Student: The target is a bacterial nucleotidyltransferase domain-containing protein: MVKTKTEIRSIIEDSIRYLRNKISISSAYLFGSYASGTAGAWSDIDLAVFSRDADKMKIEDKAKLASELRLRCHTEVELHIFPQRALKEARTTNFYGYILKTGKKVF

The starting binder is an antibody Fv: VH: QVQLVQSGAEVKKPGASVKVSCKASGYTSTSNDIHWVRQAPGQGLEWMGEIDREIGLTNYNEKFKSRVTMTRDTSTSTVYMELSSLRSEDTAVYYCARSYILVGFGLWGQGTTVTVSS VL: DIQMTQSPSSLSASVGDRVTITCRASQGVDLFTAWYQQKPGKAPKLLIYSDDRLFTGVPSRFSGSGSGTDFTFTISSLQPEDIATYYCQQEYLQVPTFGQGTKLEIK

The predicted pose of the binder on its target:
Amino acid sequence: MVKTKTEIRSIIEDSIRYLRNKISISSAYLFGSYASGTAGAWSDIDLAVFSRDADKMKIEDKAKLASELRLRCHTEVELHIFPQRALKEARTTNFYGYILKTGKKVF
Amino acid sequence: QVQLVQSGAEVKKPGASVKVSCKASGYTSTSNDIHWVRQAPGQGLEWMGEIDREIGLTNYNEKFKSRVTMTRDTSTSTVYMELSSLRSEDTAVYYCARSYILVGFGLWGQGTTVTVSS
Amino acid sequence: DIQMTQSPSSLSASVGDRVTITCRASQGVDLFTAWYQQKPGKAPKLLIYSDDRLFTGVPSRFSGSGSGTDFTFTISSLQPEDIATYYCQQEYLQVPTFGQGTKLEIK
């Protein structure tokens, strides 16, 4: 089932509240199909988090946090943890630029 | 306990500039964005722009882009909004504010009155 | 660009009345709304965020709802301390936009 606006809101709020106790969050964006209104029944919820802590995290640490978040939300949240400096590296031709241009700022 | 404390009232002549400060105090793990919103007497709220207080990245309302500059000083947790080429229409209360989750400004400064008169 | 049109621009009601204020966005996107109360000489206070979530410390007589382009703010039983101007807000492509305000007075 495609998630409703209210379900997406709850997932985002729960995600932010959980994550802000684990890592710093400079800003966060909902992007992808739920941000553009093109979500299907099997679409992930794409959540980008820009964090000062990202460069200090090993791949395993990021994967663990993403796993814990999915368990908390009982759904397929696709967590993307980026370094804070990526906000300055955004360009129209790169992934950061896509997120910032098309995404919904949620934090 | 987080607070946003703004600099005091300003009286300016047309053509001058004004620089308003907004200092964050207290412990917080909130988002880095500080927004500026102004309100002319008897009028509604008008968003001017935002700045990331750590990296300095700005996003300005196109209406003000040619006259507004936002800066920060990370050592004092202070952001600044400077509006140049002042006109009488710029007479307003200027607020700084911080984002909450999704849509909404959950924390506001007390406001800074700027009066532009000859 | 999103324009936000509030209705009515002013309103008189009696203590105990149900008060309804509407906000219409100029484009039909799935946007979240916020609602603010502002008393003379004071900064705005966030009452409702993300369409219908009460901000910390806000009395339960305040509520929000809406979908598409039409959003509603309700005071279920008007109190004397609710005299204020109320603003809606949305954000599209990282640009916040406020409604023009509704001045609420007690008869």

What is the site like?

Tutor: It spans target helices bearing Lys5, Arg9, Glu13, Arg20 and Leu87, and a strand from Lys104 to Phe107. It is largely positive, with hydrophobic patches. Numbering runs sequentially along each chain, VH and VL separately. All structures and outcomes here are computed, not measured. Each trial is compared with the parent, the best design so far.

Student: Should I prioritize glycine in place of VL Asp30?

Tutor: No, predicted binding falls. Asp30, in CDR-L1, only grazes target Lys104, and the variant cannot be placed reliably. Glycine may loosen the loop or remove a helpful negative charge.

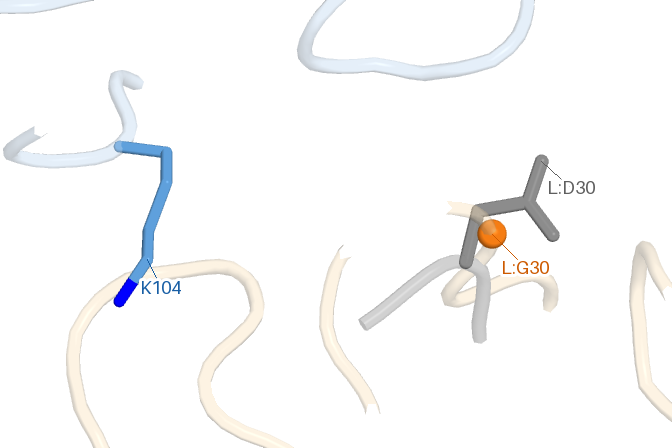
Glycine in place of VL Asp30 near target Lys104, with the old side chain gray, the new orange and target residues blue. Here and below, any dashes link polar atoms that lie close in one sampled model; only those that persist from model to model count as bonds in the text.

Student: What would you anticipate from glutamine in place of VH Ser31?

Tutor: A decline in predicted binding. This CDR-H1 serine just brushes target Phe107. With glutamine the binding pose becomes uncertain, so contacts cannot tell us why.

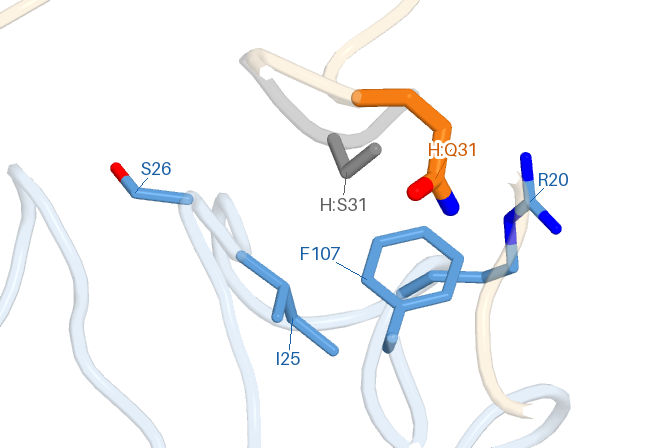
Glutamine in place of VH Ser31, laid onto the parent's pose, with target Arg20, Ser26 and Phe107.

Student: Is isoleucine in place of VL Leu31 likely to gain or lose affinity?

Tutor: It is predicted to lose affinity. Leu31 lightly touches target Lys5, and the variant has no dependable pose. Branching nearer the backbone might disturb CDR-L1. The starting design remains the parent.

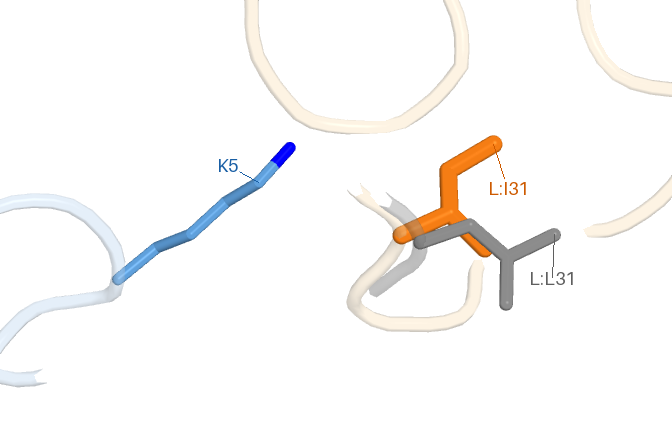
Isoleucine in place of VL Leu31, with target Lys5.

Student: Does lysine in place of VL Tyr49 cost affinity?

Tutor: No, it gains predicted affinity. The framework tyrosine hardly reaches target Glu13, whereas lysine forms a salt bridge with it. A positive charge plausibly suits this acidic spot in a basic surface. Lys49 joins the parent.

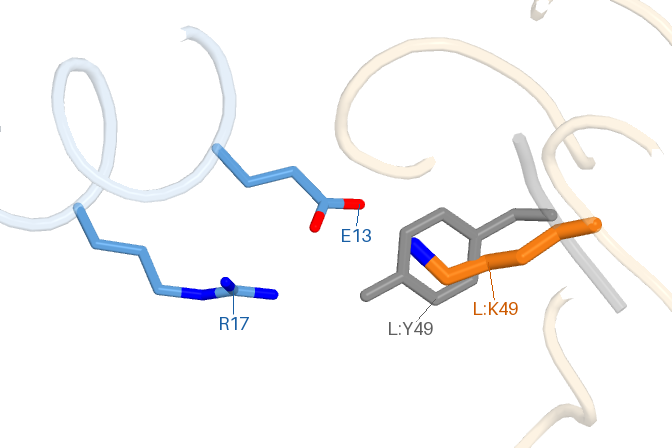
Lysine in place of VL Tyr49, with target Glu13 and Arg17.

Student: Should I prioritize asparagine in place of VL Gln94?

Tutor: Yes, predicted binding rises, and Asn94 is kept. In CDR-L3, glutamine hydrogen-bonds to the target backbone at Leu100 and Gly103 and rests against Lys105. Asparagine bonds to the backbone at Gly103 and Lys105, so the shorter amide may fit the strand better.

VL Asp30 and Leu31 also shift their packing from target Lys5 to Lys104. Asp30 loses a salt bridge to Lys5, while the Leu31 backbone gains a hydrogen bond to it.

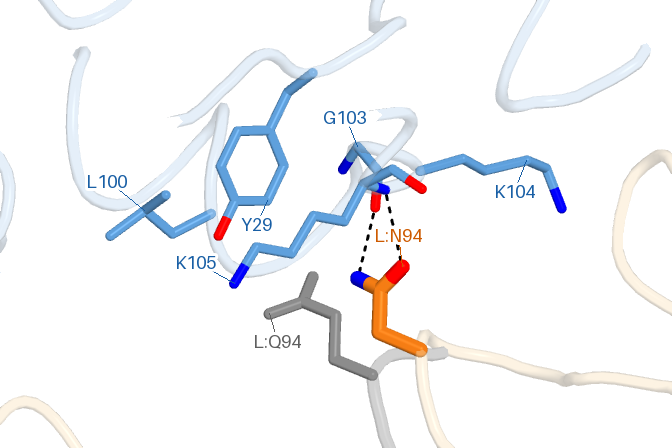
Asparagine in place of VL Gln94, with target Leu100, Gly103 and Lys105.

Student: What do you expect from tyrosine in place of VL Phe32?

Tutor: Essentially no change in predicted binding, so the parent stands. Both rings lie against target Lys5 and Arg9, and tyrosine adds hydrogen bonds to their backbone. Those bonds may only repay the cost of taking a hydroxyl out of water.

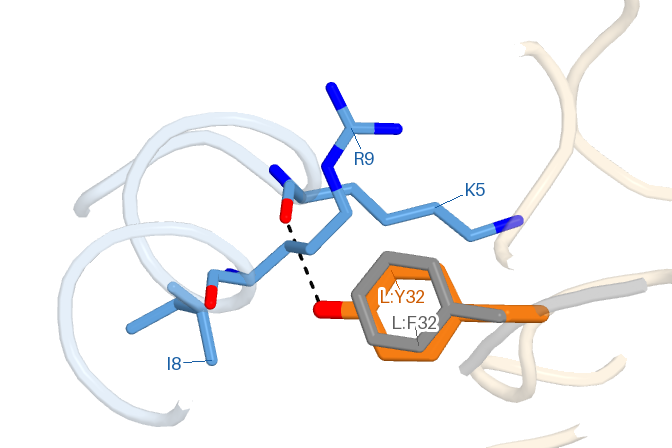
Tyrosine in place of VL Phe32, with target Lys5, Ile8 and Arg9.

Student: How do you assess phenylalanine in place of VH Ser29?

Tutor: It is predicted to gain affinity, and it enters the parent. Serine scarcely meets target Arg20, but phenylalanine packs against it, probably because an aromatic face suits arginine's flat, charged end. VH Tyr100 also gains a hydrogen bond to Arg20 and contact with target Phe107.

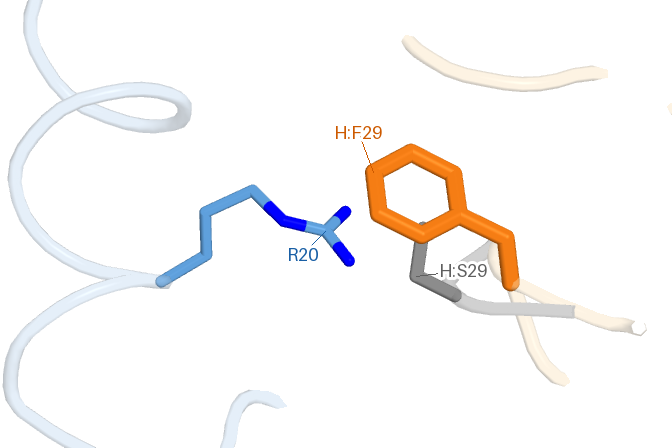
Phenylalanine in place of VH Ser29, with target Arg20.

Student: Does phenylalanine in place of VH Leu102 lose affinity?

Tutor: Yes, the predicted loss is large. This CDR-H3 leucine nestles against target Arg9, Ile12 and Val106, with a backbone-to-backbone hydrogen bond to Val106. Phenylalanine keeps all that and adds target Glu13, while VH Ser31 loses touch with target Phe107. The contacts hardly explain such a drop, though the ring may be too bulky here.

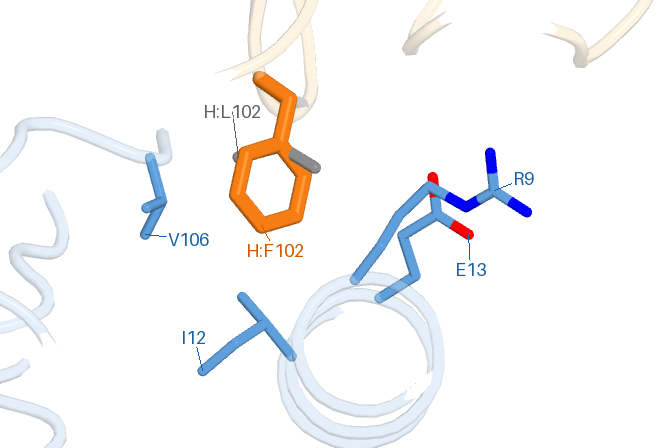
Phenylalanine in place of VH Leu102, with target Arg9, Ile12, Glu13 and Val106.

Student: Is glutamine in place of VL Leu31 worth prioritizing?

Tutor: No, computed binding falls. Glutamine keeps the backbone hydrogen bond to target Lys5 and adds packing on Lys104. VH Leu102 picks up target Glu13, but VH Tyr100 loses Arg20 and Phe107. Which change matters is unclear.

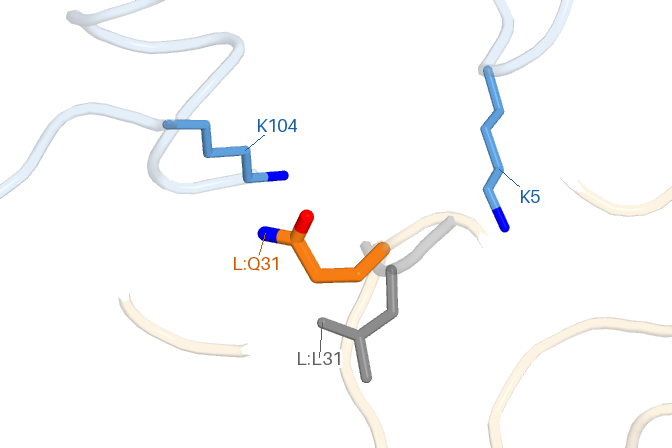
Glutamine in place of VL Leu31, with target Lys5 and Lys104.

Student: What would you anticipate from tyrosine in place of VH Ile101?

Tutor: A steep decline in predicted binding. Isoleucine packs against target Glu13, Ile16 and Phe107, and tyrosine retains only Phe107. Also lost are the VH Leu102 backbone bond to Val106, the VH Glu50 salt bridge to Lys105 and the VH Ser31 contact with Phe107. The larger ring seems to unseat CDR-H3 from between helix and strand.

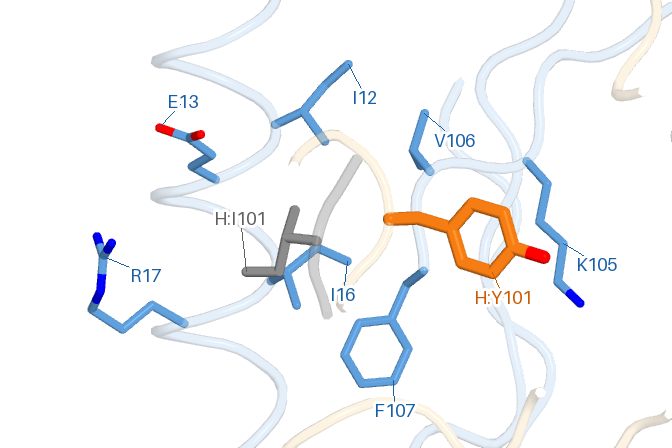
Tyrosine in place of VH Ile101, with target Glu13, Ile16, Val106 and Phe107.

Student: Would tryptophan in place of VH Ile55 gain or lose affinity?

Tutor: It is predicted to lose a great deal. In CDR-H2, isoleucine lies against target Gln84, Leu87 and Lys88, and its backbone hydrogen-bonds to Lys88. Tryptophan trades Leu87 for Arg85 and loses that bond. VH Leu102 gains target Glu13, and VH Ser31 leaves Phe107. The indole is probably too big to settle beside Leu87.

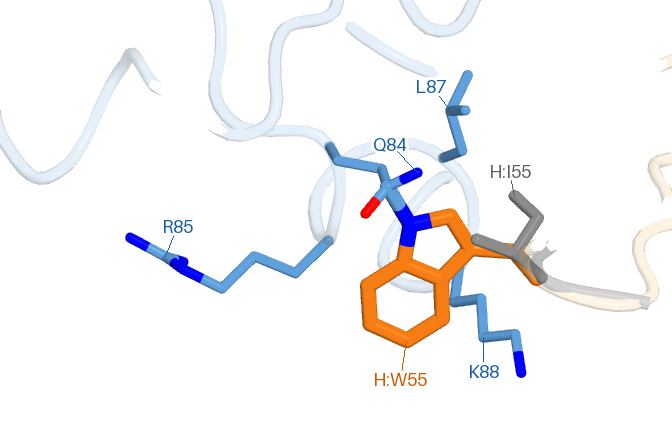
Tryptophan in place of VH Ile55, with target Gln84, Arg85, Leu87 and Lys88.

Student: Is affinity lost with phenylalanine in place of VL Leu31, together with aspartate in place of VL Ser50?

Tutor: No, predicted affinity rises, and both mutations carry forward. Phe31 keeps the backbone bond to target Lys5 and adds packing on Lys104 and Val106. Asp50, in CDR-L2, repeats serine's packing and backbone bond with target Arg9. The ring may cover more nonpolar surface, and the acid may suit the positive surroundings, but their effects cannot be separated.

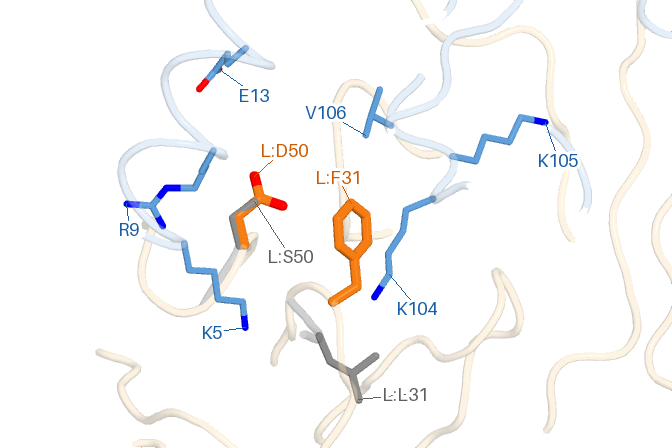
Phenylalanine in place of VL Leu31 and aspartate in place of VL Ser50, with target Lys5, Arg9, Lys104 and Val106.

Student: Should I prioritize phenylalanine in place of VH Thr30?

Tutor: There is no particular reason to, as predicted binding is unchanged. Either residue only skims target Phe107, so the ring apparently finds little to cover. New hydrogen bonds, from VH Phe29 to target Arg20 and VH Asn32 to target Ser26, bring no evident benefit. Thr30 stays.

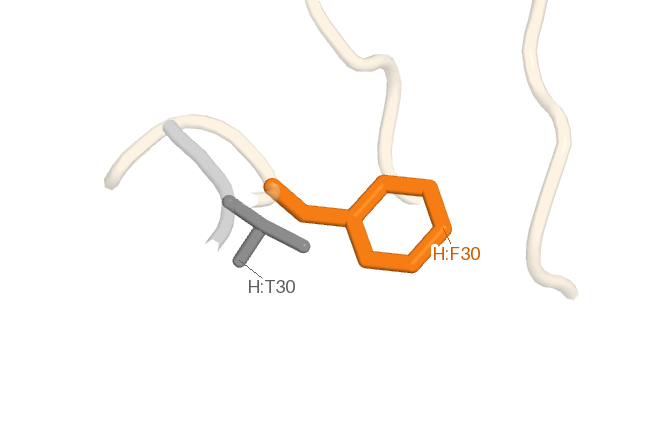
Phenylalanine in place of VH Thr30, with no target residue close enough to draw.

Student: What do you expect from tyrosine in place of VL Phe32 on this parent?

Tutor: A large decline in predicted binding. Tyrosine still packs on target Lys5 and Arg9, but bonds only to the Lys5 backbone, and VL Phe31 loses contact with target Val106. The same mutation is neutral on the earlier parent, so its effect seems to depend on context, perhaps the ring now next door.

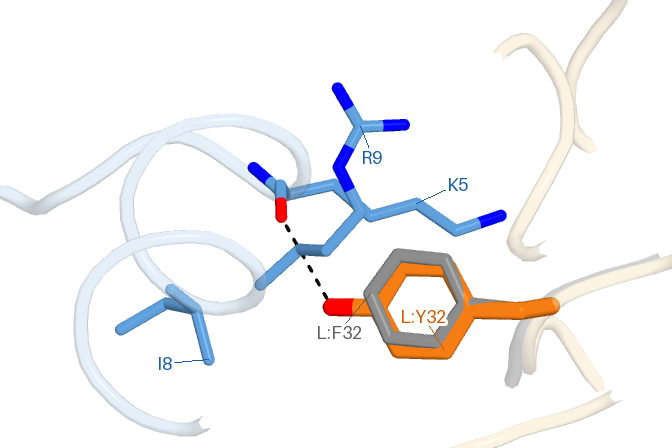
Tyrosine in place of VL Phe32, with target Lys5, Ile8 and Arg9.

Student: How do you assess valine in place of VH Ile55?

Tutor: Predicted affinity holds, and the parent stands. Valine preserves the packing on target Gln84 and Leu87 and the backbone bond to Lys88, which it also packs against. VH Asn32 and Glu54 gain hydrogen bonds to target Ser26. Taken with tryptophan, this suggests the spot suits a compact aliphatic side chain.

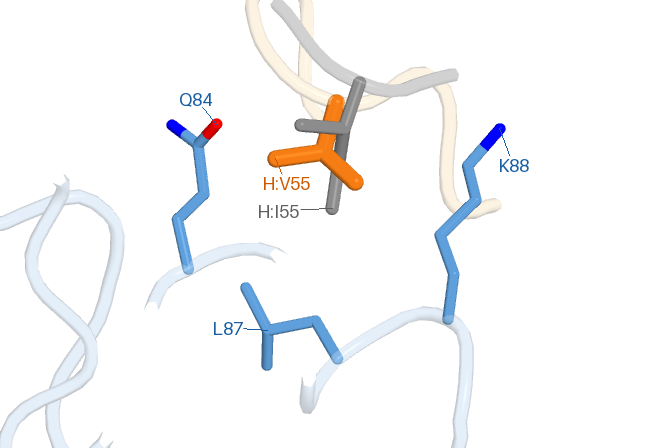
Valine in place of VH Ile55, with target Gln84, Leu87 and Lys88.

Student: Does asparagine in place of VL Leu93 lose affinity?

Tutor: No, predicted affinity is preserved. Neither residue makes lasting contact with the target from this CDR-L3 position, which probably explains the indifference. Leu93 stays.

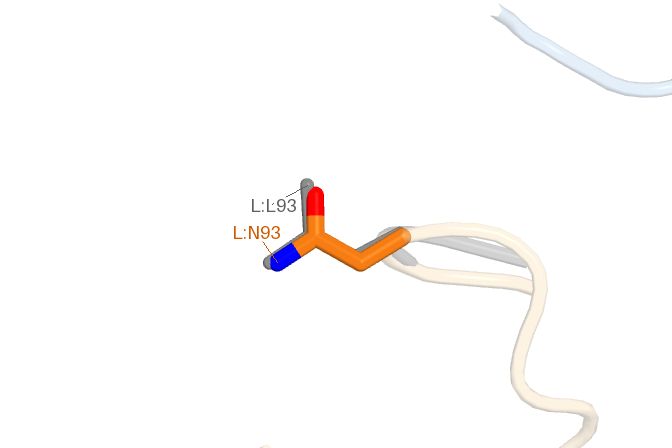
Asparagine in place of VL Leu93, with no target residue close enough to draw.

Student: Should I prioritize arginine in place of VH Tyr100?

Tutor: Not particularly, since predicted binding is about the same, and Tyr100 stays. Arginine gives up the hydrogen bond to target Arg20 and the packing on Phe107, and sits near the like charge of target Arg17. The contacts do not explain this tolerance, and it cautions against crediting Tyr100 for earlier outcomes.

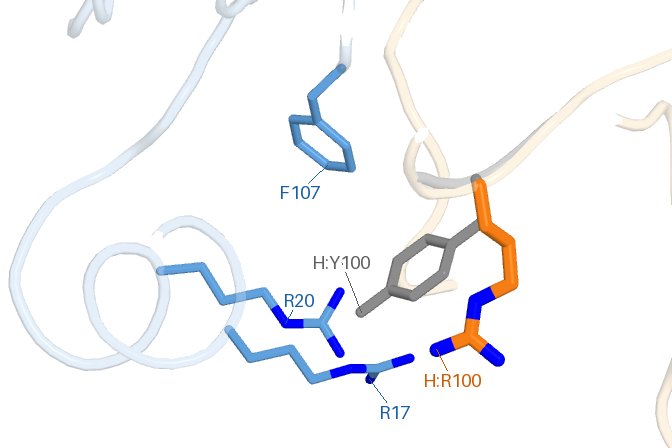
Arginine in place of VH Tyr100, with target Arg17, Arg20 and Phe107.

Student: Which design comes out best?

Tutor: The one carrying VH Phe29 and VL Phe31, Lys49, Asp50 and Asn94: VH: QVQLVQSGAEVKKPGASVKVSCKASGYTFTSNDIHWVRQAPGQGLEWMGEIDREIGLTNYNEKFKSRVTMTRDTSTSTVYMELSSLRSEDTAVYYCARSYILVGFGLWGQGTTVTVSS VL: DIQMTQSPSSLSASVGDRVTITCRASQGVDFFTAWYQQKPGKAPKLLIKDDDRLFTGVPSRFSGSGSGTDFTFTISSLQPEDIATYYCQQEYLNVPTFGQGTKLEIK

It is predicted to bind far better than the start, with a confidently modelled interface.

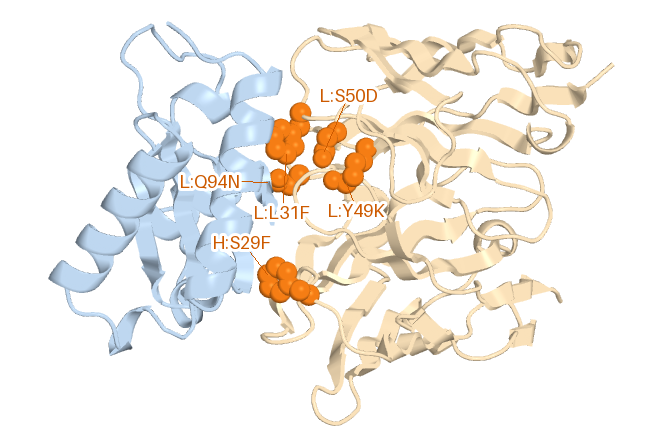
The final complex, with the target pale blue, the binder pale orange and side chains that differ from the start as orange spheres.

Student: So what does this target want from a binder?

Tutor: The predictions favor aliphatic side chains at VH 101 and 102, against target Ile12, Ile16, Val106 and Phe107, and isoleucine or valine at VH 55, against Leu87. They favor phenylalanine at VH 29 beside target Arg20 and at VL 32 over Lys5 and Arg9, and asparagine at VL 94 to bond with the target backbone. VL Phe31 and Asp50 are supported as a pair.

Acids meet the basic surface: VH Asp33 and Glu50 pair with target Lys105, VH Glu54 with Arg52, VL Asp51 with Lys5, and VL Asp52 with Arg9, though none is tested by mutation. Lysine is favored at VL 49, but in the final model it is VL Arg53 that bridges to target Glu13.

The predictions argue most strongly against the aromatics tried at VH 55, 101 and 102, and against tyrosine at VL 32 in the final design. They also disfavor glycine at VL 30, glutamine at VH 31, and isoleucine or glutamine at VL 31, so even a residue with little contact may not be free to change.